# Design review: a minibinder against a DUF4426 domain-containing protein

A helical arginine, with an isoleucine right beside it, is the most distinctive residue of this site on a DUF4426 domain-containing protein. It offers a binder both a charged tip to pair with and a long aliphatic stem to lean against.

Target sequence: MRRILTAALALSFVAGPASAEIRYLAYDASDRITQALTRGVTLEANRGLFGAISVRRIISTSNRGSAEVRRGGPEAVRRALPEGAAESAIYTISPEGDGRGLTRALCPGADEAWLVSGRVRLARPLTLQAVGRWADGTYRHCVTLSYTWRGEWASLPAPAAGDDAPVGR

Starting minibinder, 67 residues: QDFSIEDLSDDEIAQLHSIAMFFGPNSREAFEEILDIVDSSSSKEEFERRLFEYLGSSPEFRKSLAQ

Modelled complex:
Amino acid sequence: MRRILTAALALSFVAGPASAEIRYLAYDASDRITQALTRGVTLEANRGLFGAISVRRIISTSNRGSAEVRRGGPEAVRRALPEGAAESAIYTISPEGDGRGLTRALCPGADEAWLVSGRVRLARPLTLQAVGRWADGTYRHCVTLSYTWRGEWASLPAPAAGDDAPVGR
Amino acid sequence: QDFSIEDLSDDEIAQLHSIAMFFGPNSREAFEEILDIVDSSSSKEEFERRLFEYLGSSPEFRKSLAQ
Repeated sequence: MRRILTAALALSFVAGPASAEIRYLAYDASDRITQALTRGVTLEANRGLFGAISVRRIISTSNRGSAEVRRGGPEAVRRALPEGAAESAIYTISPEGDGRGLTRALCPGADEAWLVSGRVRLARPLTLQAVGRWADGTYRHCVTLSYTWRGEWASLPAPAAGDDAPVGR
Repeated sequence: QDFSIEDLSDDEIAQLHSIAMFFGPNSREAFEEILDIVDSSSSKEEFERRLFEYLGSSPEFRKSLAQ
């Protein structure tokens, strides 16, 4: 009797769901404008159950720094998108830390900026649309950023040769 | 000696993007042209002169400056 209960408990140890696992999804710029503005991007994302990806930080490969993002944004952001743009997620760029620098690069002169993406998928290209709001209340599409997949890591990857992006040491 | 995008500061690159955005729906094409001028200039002085000529010849940019 007692031996059966012990074996059942030992075999039923399934690691509880890792509530959120931090992953780094790195991308290289795939056009000249994207290269000039970011050189590349790393998404710091939570991987949840069933492979759900929730982006929490966007780290520019250039020395423009990183920005926290929060999912959500005003409906006017969607209206500013170019025709046919994927709009699975809208991310508000936080101005704290280096977020003001990222906003300045992506949407010069804007008071606030957003990044809009399709579904973030491993080993797939990434397109981000930058939208800004100016002091007069105007919302405008700023730039389309295009990236190719580089890889996924558990810690912040080393920057490409010649880049100034922070490294995990 | 050679001039390239790497000789421009982050502030200067943001300024070029801001200039391109004055072209409205043609902002991407304008930015591509500005980057072509960077790539084909051998000095910052040559770049600035050629940029000024490009902007001065562009109806969209002149229209955006009109009062």

All structures and binding effects described here come from computation, not measurement.

That arginine is target R32, and at the start it forms salt bridges with E32, D36 and D39 on binder helix 2. The same helix lays F31 and L35 against target I33. On binder helix 1, H17 sits among target L37, L106, P108 and V143, M21 lies against target W134, R140 and C142, and D10 and D11 pair with target R64 and R104, respectively.

## 1. D10→A/R28→H/F31→M

Predicted affinity for the D10→A/R28→H/F31→M variant goes down. On helix 1, alanine gives up the salt bridge to target R64. On helix 2, histidine still touches target I33 but loses the arginine's salt bridge to D31 and its hydrogen bond to the T144 backbone. Methionine keeps target I33 and loses L37. Any of these losses could contribute, and the starting design is kept.

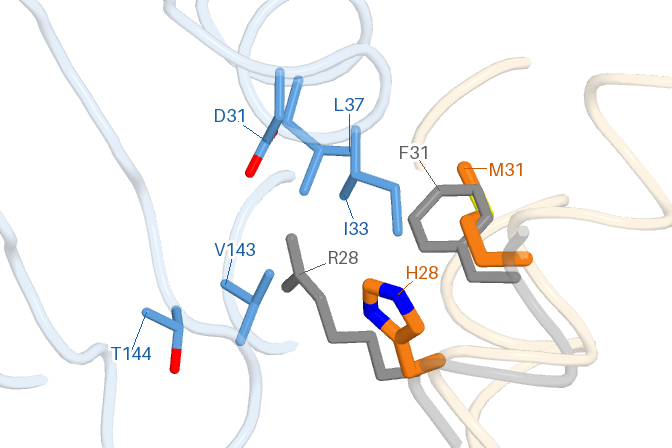
R28→H and F31→M near target D31, I33, L37 and T144, with old side chains in gray, new ones in orange and target residues in blue. Throughout, dashed lines are the polar contacts of just the one model drawn; some don't hold up in repeat predictions, and the text doesn't count them.

## 2. S4→G/R28→H/F31→M

Against the target, S4→G/R28→H/F31→M makes for a worse predicted binder. Binder loop position 4 has no lasting contact either way, while the helix 2 swaps again lose target D31, T144 and L37. Binder D10 is intact this time, which suggests that shortening the arginine and removing the aromatic ring are together costly enough.

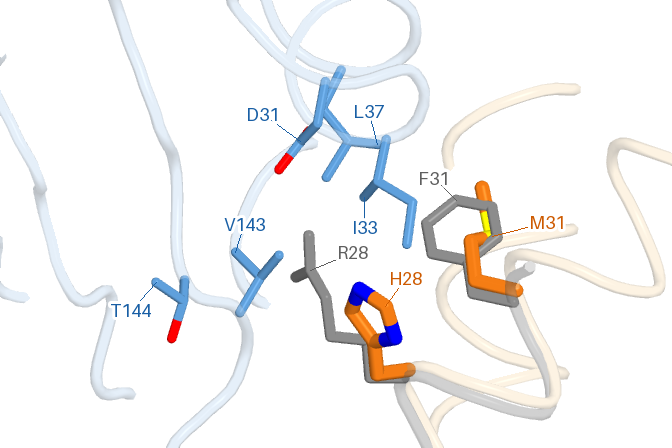
R28→H and F31→M with target D31, I33, L37, V143 and T144.

## 3. F31→R/D36→Q

What F31→R/D36→Q produces is weaker predicted binding. Arginine trades the phenylalanine's packing against target I33 and L37 for a hydrogen bond to the C142 backbone, and glutamine drops the salt bridge to target R32. The binder shifts, its D10 leaving target R64 for R32. A charged side chain is probably a poor match for that nonpolar patch.

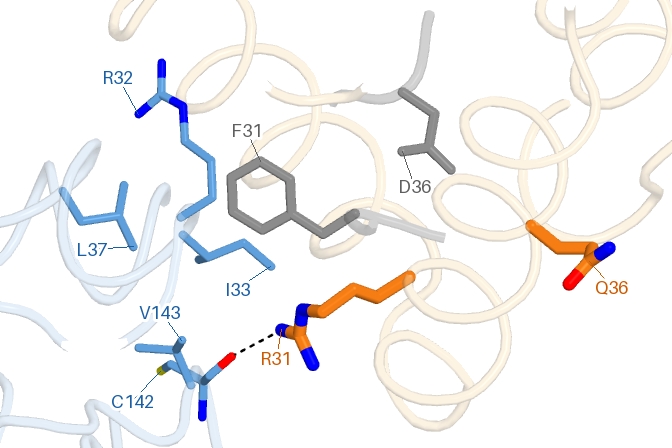
F31→R and D36→Q beside target R32, I33, L37 and C142.

## 4. D11→N/F31→Y/L35→Q

Introducing D11→N/F31→Y/L35→Q sharply decreases the binder's computed affinity. Neutral asparagine loses the salt bridge to target R104. Tyrosine reaches target I33 but not L37, and glutamine lets go of the R32 and I33 surface that leucine covers. The binder again slips into a different position. Extra polarity on the hydrophobic face of helix 2 is a plausible cause, as is the lost charge.

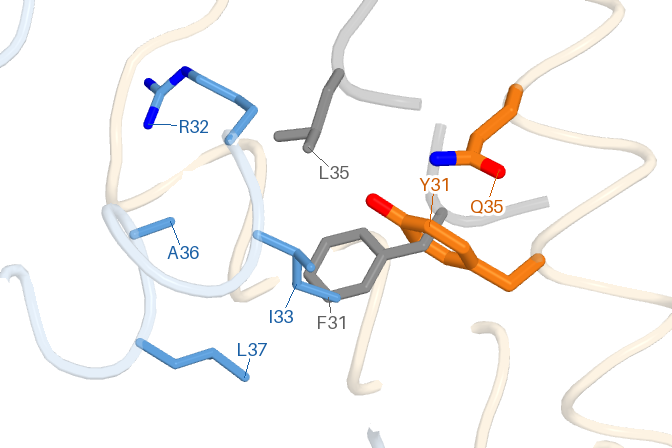
F31→Y and L35→Q with target R32, I33, A36 and L37.

## 5. A14→L/R28→E/L35→M

In the A14→L/R28→E/L35→M variant, the binder's modelled hold on the target is weaker. Leucine on helix 1 rests against target R104, as alanine does. Glutamate hydrogen-bonds to target T144, but its reversed charge cannot pair with D31, and it no longer touches I33. Methionine also leaves target I33, keeping only R32. Poorer cover of that isoleucine may add to the cost of the broken salt bridge.

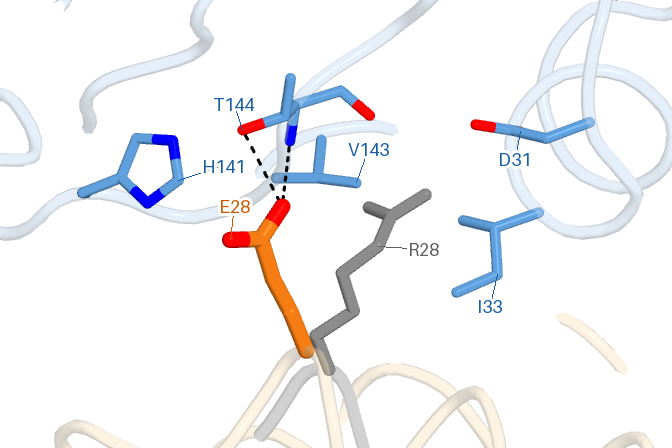
R28→E near target D31, I33, V143 and T144.

## 6. H17→R/R28→H/F31→E

Predicted affinity for the H17→R/R28→H/F31→E variant falls steeply. The binder cannot be placed reliably, so its new contacts are unknown. In the starting design, H17 fits among nonpolar side chains and hydrogen-bonds to the target backbone at A105 and C142, while F31 covers target I33 and L37. Charges at both positions would probably be hard to bury, and the R28 salt bridge is forfeited too.

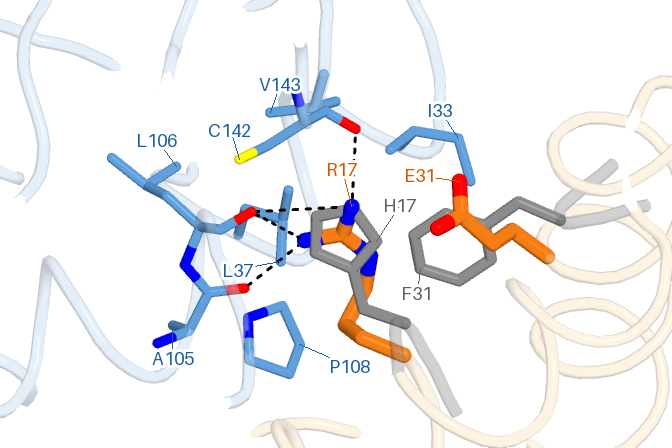
H17→R and F31→E with target I33, L37, L106, P108 and V143.

## 7. S18→N/R28→K/L35→P

S18→N/R28→K/L35→P is expected to make a much worse binder. Again no trustworthy arrangement emerges, leaving only inference. Proline lacks the amide hydrogen a helix needs and may distort helix 2 where it meets target R32 and I33. Asparagine adds bulk beside target P108, and lysine keeps the arginine's charge without its broad hydrogen-bonding head.

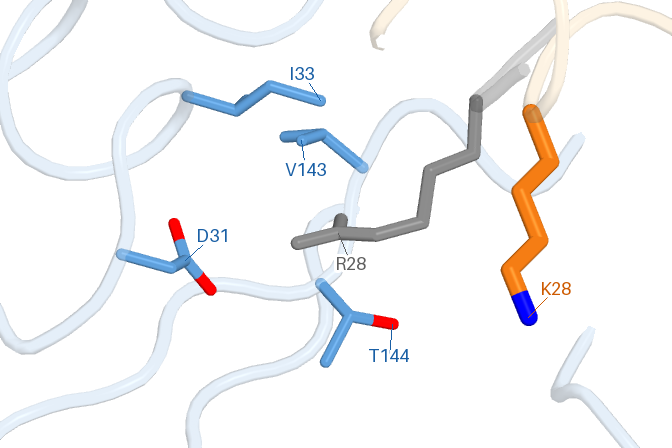
R28→K, with the variant overlaid on the earlier design's pose, near target D31, I33, V143 and T144.

## 8. E6→D/Q15→D/S18→G

What E6→D/Q15→D/S18→G produces is tighter predicted binding. Positions that had no stable partner now form salt bridges: binder D6, in the loop before helix 1, with target R39, and binder D15, on that helix, with target R104. Glycine only grazes target P108, where serine rests against it. The added charge pairs are the likeliest explanation, though no swap is tested alone. This becomes the best design so far.

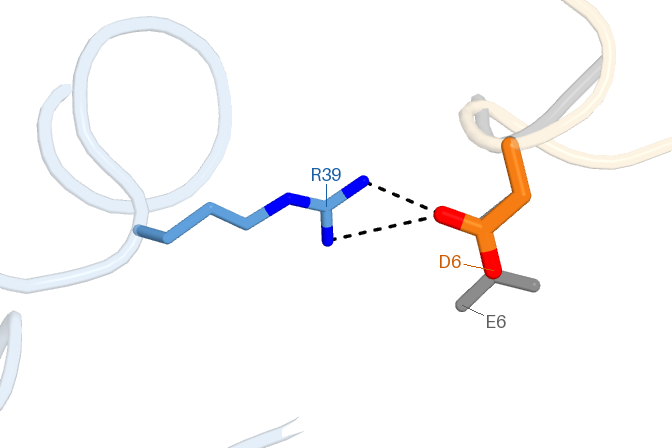
E6→D beside target R39.

## 9. D6→Y/M21→Q/R28→L

Introducing D6→Y/M21→Q/R28→L greatly reduces predicted affinity. Tyrosine abandons the salt bridge to target R39. Glutamine, similar to methionine in length but polar, keeps target P108 and loses W134, R140 and C142. Leucine merely brushes target C142 and V143, replacing none of the arginine's contacts. Binder D10, H17 and S27 also lose polar links, suggesting that the whole interface loosens.

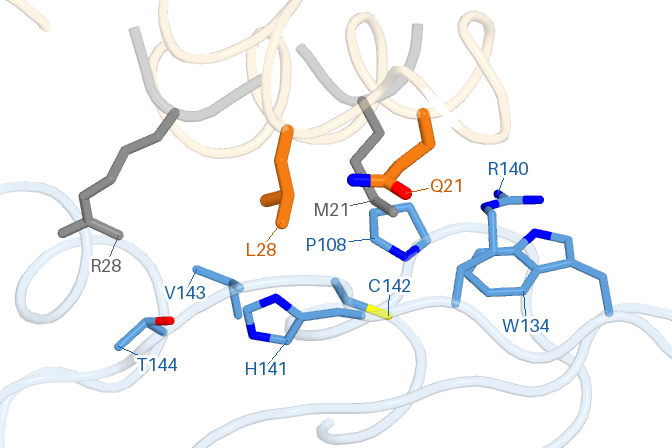
M21→Q and R28→L with target P108, W134, R140, C142 and V143.

## 10. A14→Y/E32→D/D36→P

In the A14→Y/E32→D/D36→P variant, the binder's computed hold is far weaker. Tyrosine lies against target R64 and A105 instead of R104, and neither new helix 2 residue holds target R32. The binder moves, breaking its D10 and D11 salt bridges to target R64 and R104. Either a bulky ring in the alanine's place or a proline within helix 2 could drive that movement.

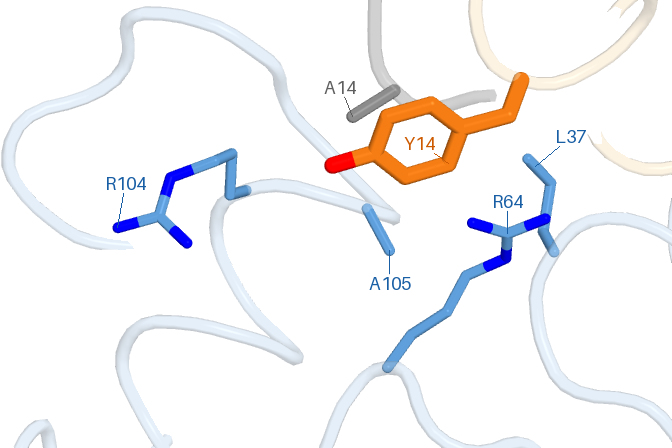
A14→Y among target L37, R64, R104 and A105.

## 11. A14→D/H17→L/R28→M

Predicted affinity for the A14→D/H17→L/R28→M variant drops a long way. Aspartate finds target R64, but the binder is displaced and its D11 and D15 both lose target R104. Leucine touches only target L37 and A105, and its side chain cannot make the histidine's hydrogen bonds. Methionine meets target I33 and P108 while losing D31 and T144. Nonpolar contact alone seems a poor substitute for these directional bonds.

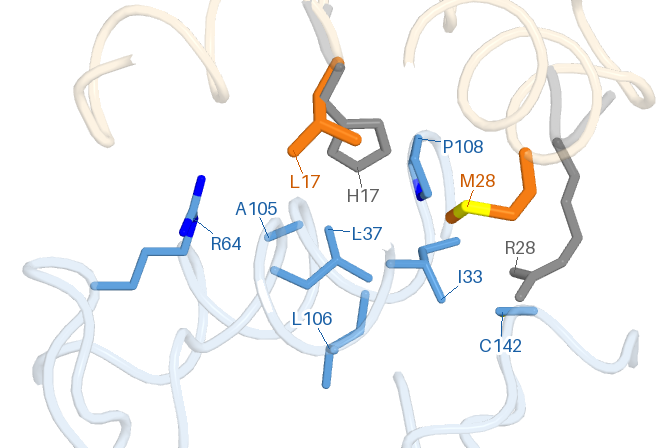
H17→L and R28→M, with the old binder overlaid on the new pose, near target I33, L37, A105 and P108.

## 12. N26→K/S64→G

Against the target, N26→K/S64→G makes for a better predicted binder. Binder position 26 lies in the loop before helix 2 and position 64 in helix 4. Neither engages the target consistently before or after, so the contacts do not explain the gain. Both swaps join the best design so far.

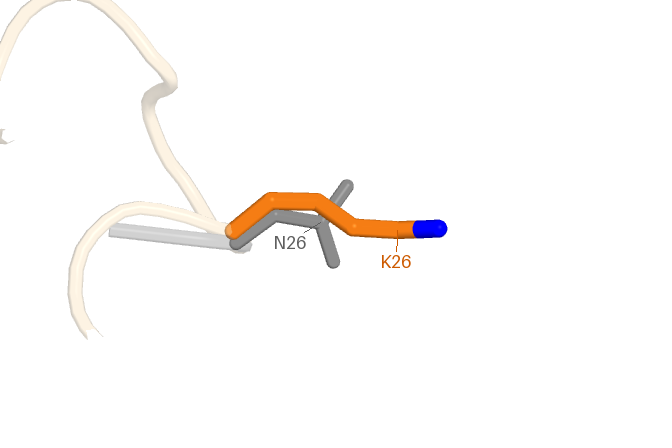
N26→K, with no target residue near enough to draw.

## 13. G24→R/E32→D

What G24→R/E32→D produces is weaker modelled binding. The binder's loop glycine just skims target R140, and an arginine there brings positive charges together. On helix 2, aspartate keeps the salt bridge to target R32 and adds a backbone hydrogen bond, but the shorter side chain loses I33. Repulsion, lost packing or both may be responsible.

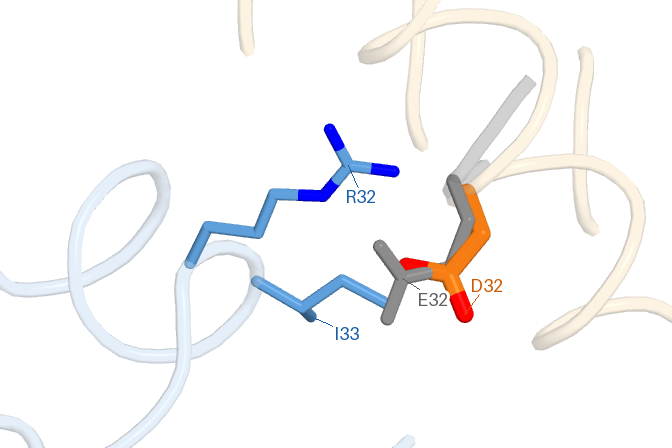
E32→D beside target R32 and I33.

## 14. D11→W/A14→Q/L35→M

Introducing D11→W/A14→Q/L35→M cuts predicted affinity severely. Tryptophan lies against target R104 but cannot replace the salt bridge. Glutamine hydrogen-bonds to that arginine and also touches target A105, apparently without making up the difference. Methionine again loses target I33, and binder D6 parts from target R39.

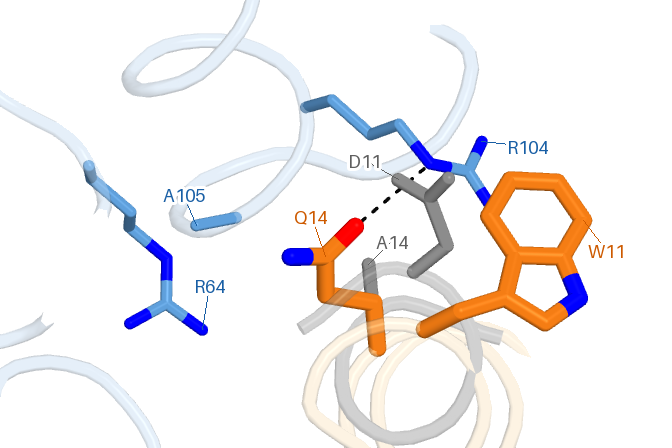
A14→Q and D11→W with target R64, R104 and A105.

## 15. D7→S/E48→Y/K63→R

In the D7→S/E48→Y/K63→R variant, the binder's predicted hold is stronger. The swaps lie in the binder's opening loop, helix 3 and helix 4, and none of the old or new residues stays in touch with the target. The contacts therefore offer no reason for the improvement. All three are carried into the best design so far.

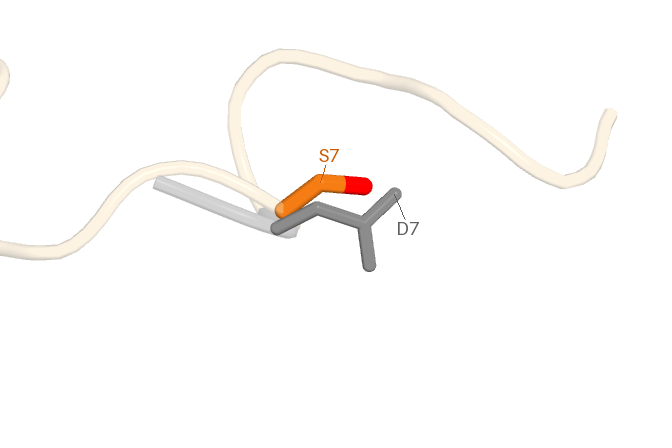
D7→S, with no target residue close enough to show.

## 16. G18→V/E32→D/D39→E

Predicted affinity for the G18→V/E32→D/D39→E variant goes down sharply. Valine makes fuller contact with target P108, yet neighboring binder H17 loses a hydrogen bond to the target L106 backbone, possibly through crowding. Both swapped acids still pair with target R32, but aspartate again misses I33, and binder L35 loses its backbone hydrogen bond to R32. Preserving charge does not appear to preserve the fit, and the swaps are not kept.

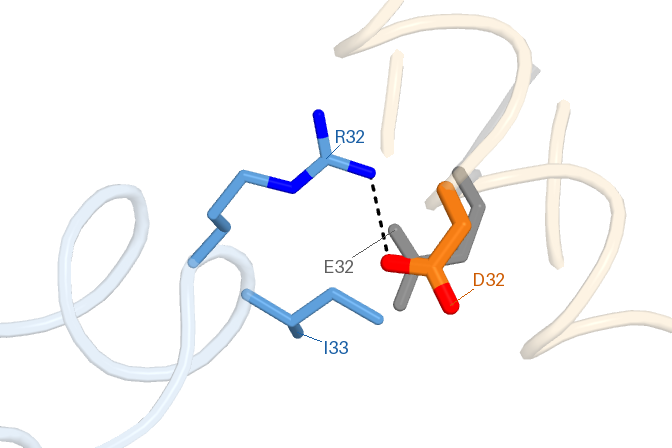
E32→D with target R32 and I33.

## The resulting design

The best design overall is variant 15, predicted to bind far better than the start. It carries E6→D/D7→S/Q15→D/S18→G/N26→K/E48→Y/K63→R/S64→G.

Final sequence: QDFSIDSLSDDEIADLHGIAMFFGPKSREAFEEILDIVDSSSSKEEFYRRLFEYLGSSPEFRRGLAQ

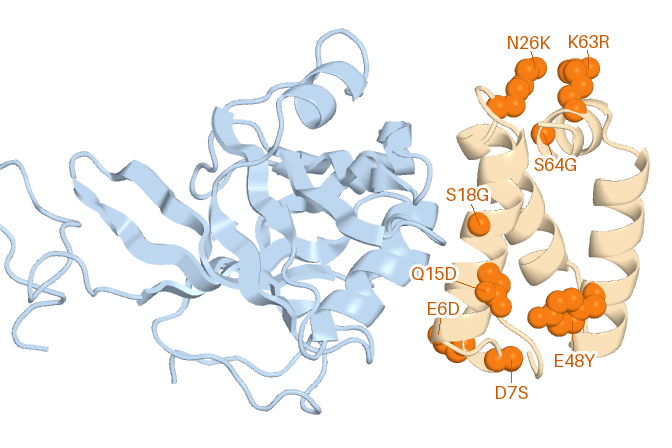
The whole final complex, with the target in pale blue, the binder in pale orange and side chains that differ from the start as orange spheres.

## What this target wants

The predictions favor a snug, largely nonpolar center ringed by acids that meet the target's arginines. Binder D6 pairs with target R39, D10 with R64, D11 and D15 with R104, and E32, D36 and D39 with R32. At binder position 32, glutamate seems preferable because it also reaches target I33.

In the center, they favor binder F31 and L35 over the patch around target I33, M21 against target W134 and C142, and H17 for its mix of packing and hydrogen bonds to the target backbone. Binder R28 links target D31, I33 and T144, and binder S27 hydrogen-bonds to target R140. Small residues appear to suit binder positions 14 and 18.

Because the swaps come in groups, each single-position preference is an inference. Taken together, the predictions argue against added polarity at binder positions 21, 31 and 35, replacing H17 or R28, removing the paired acids, proline in helix 2, and positive charge next to target R140.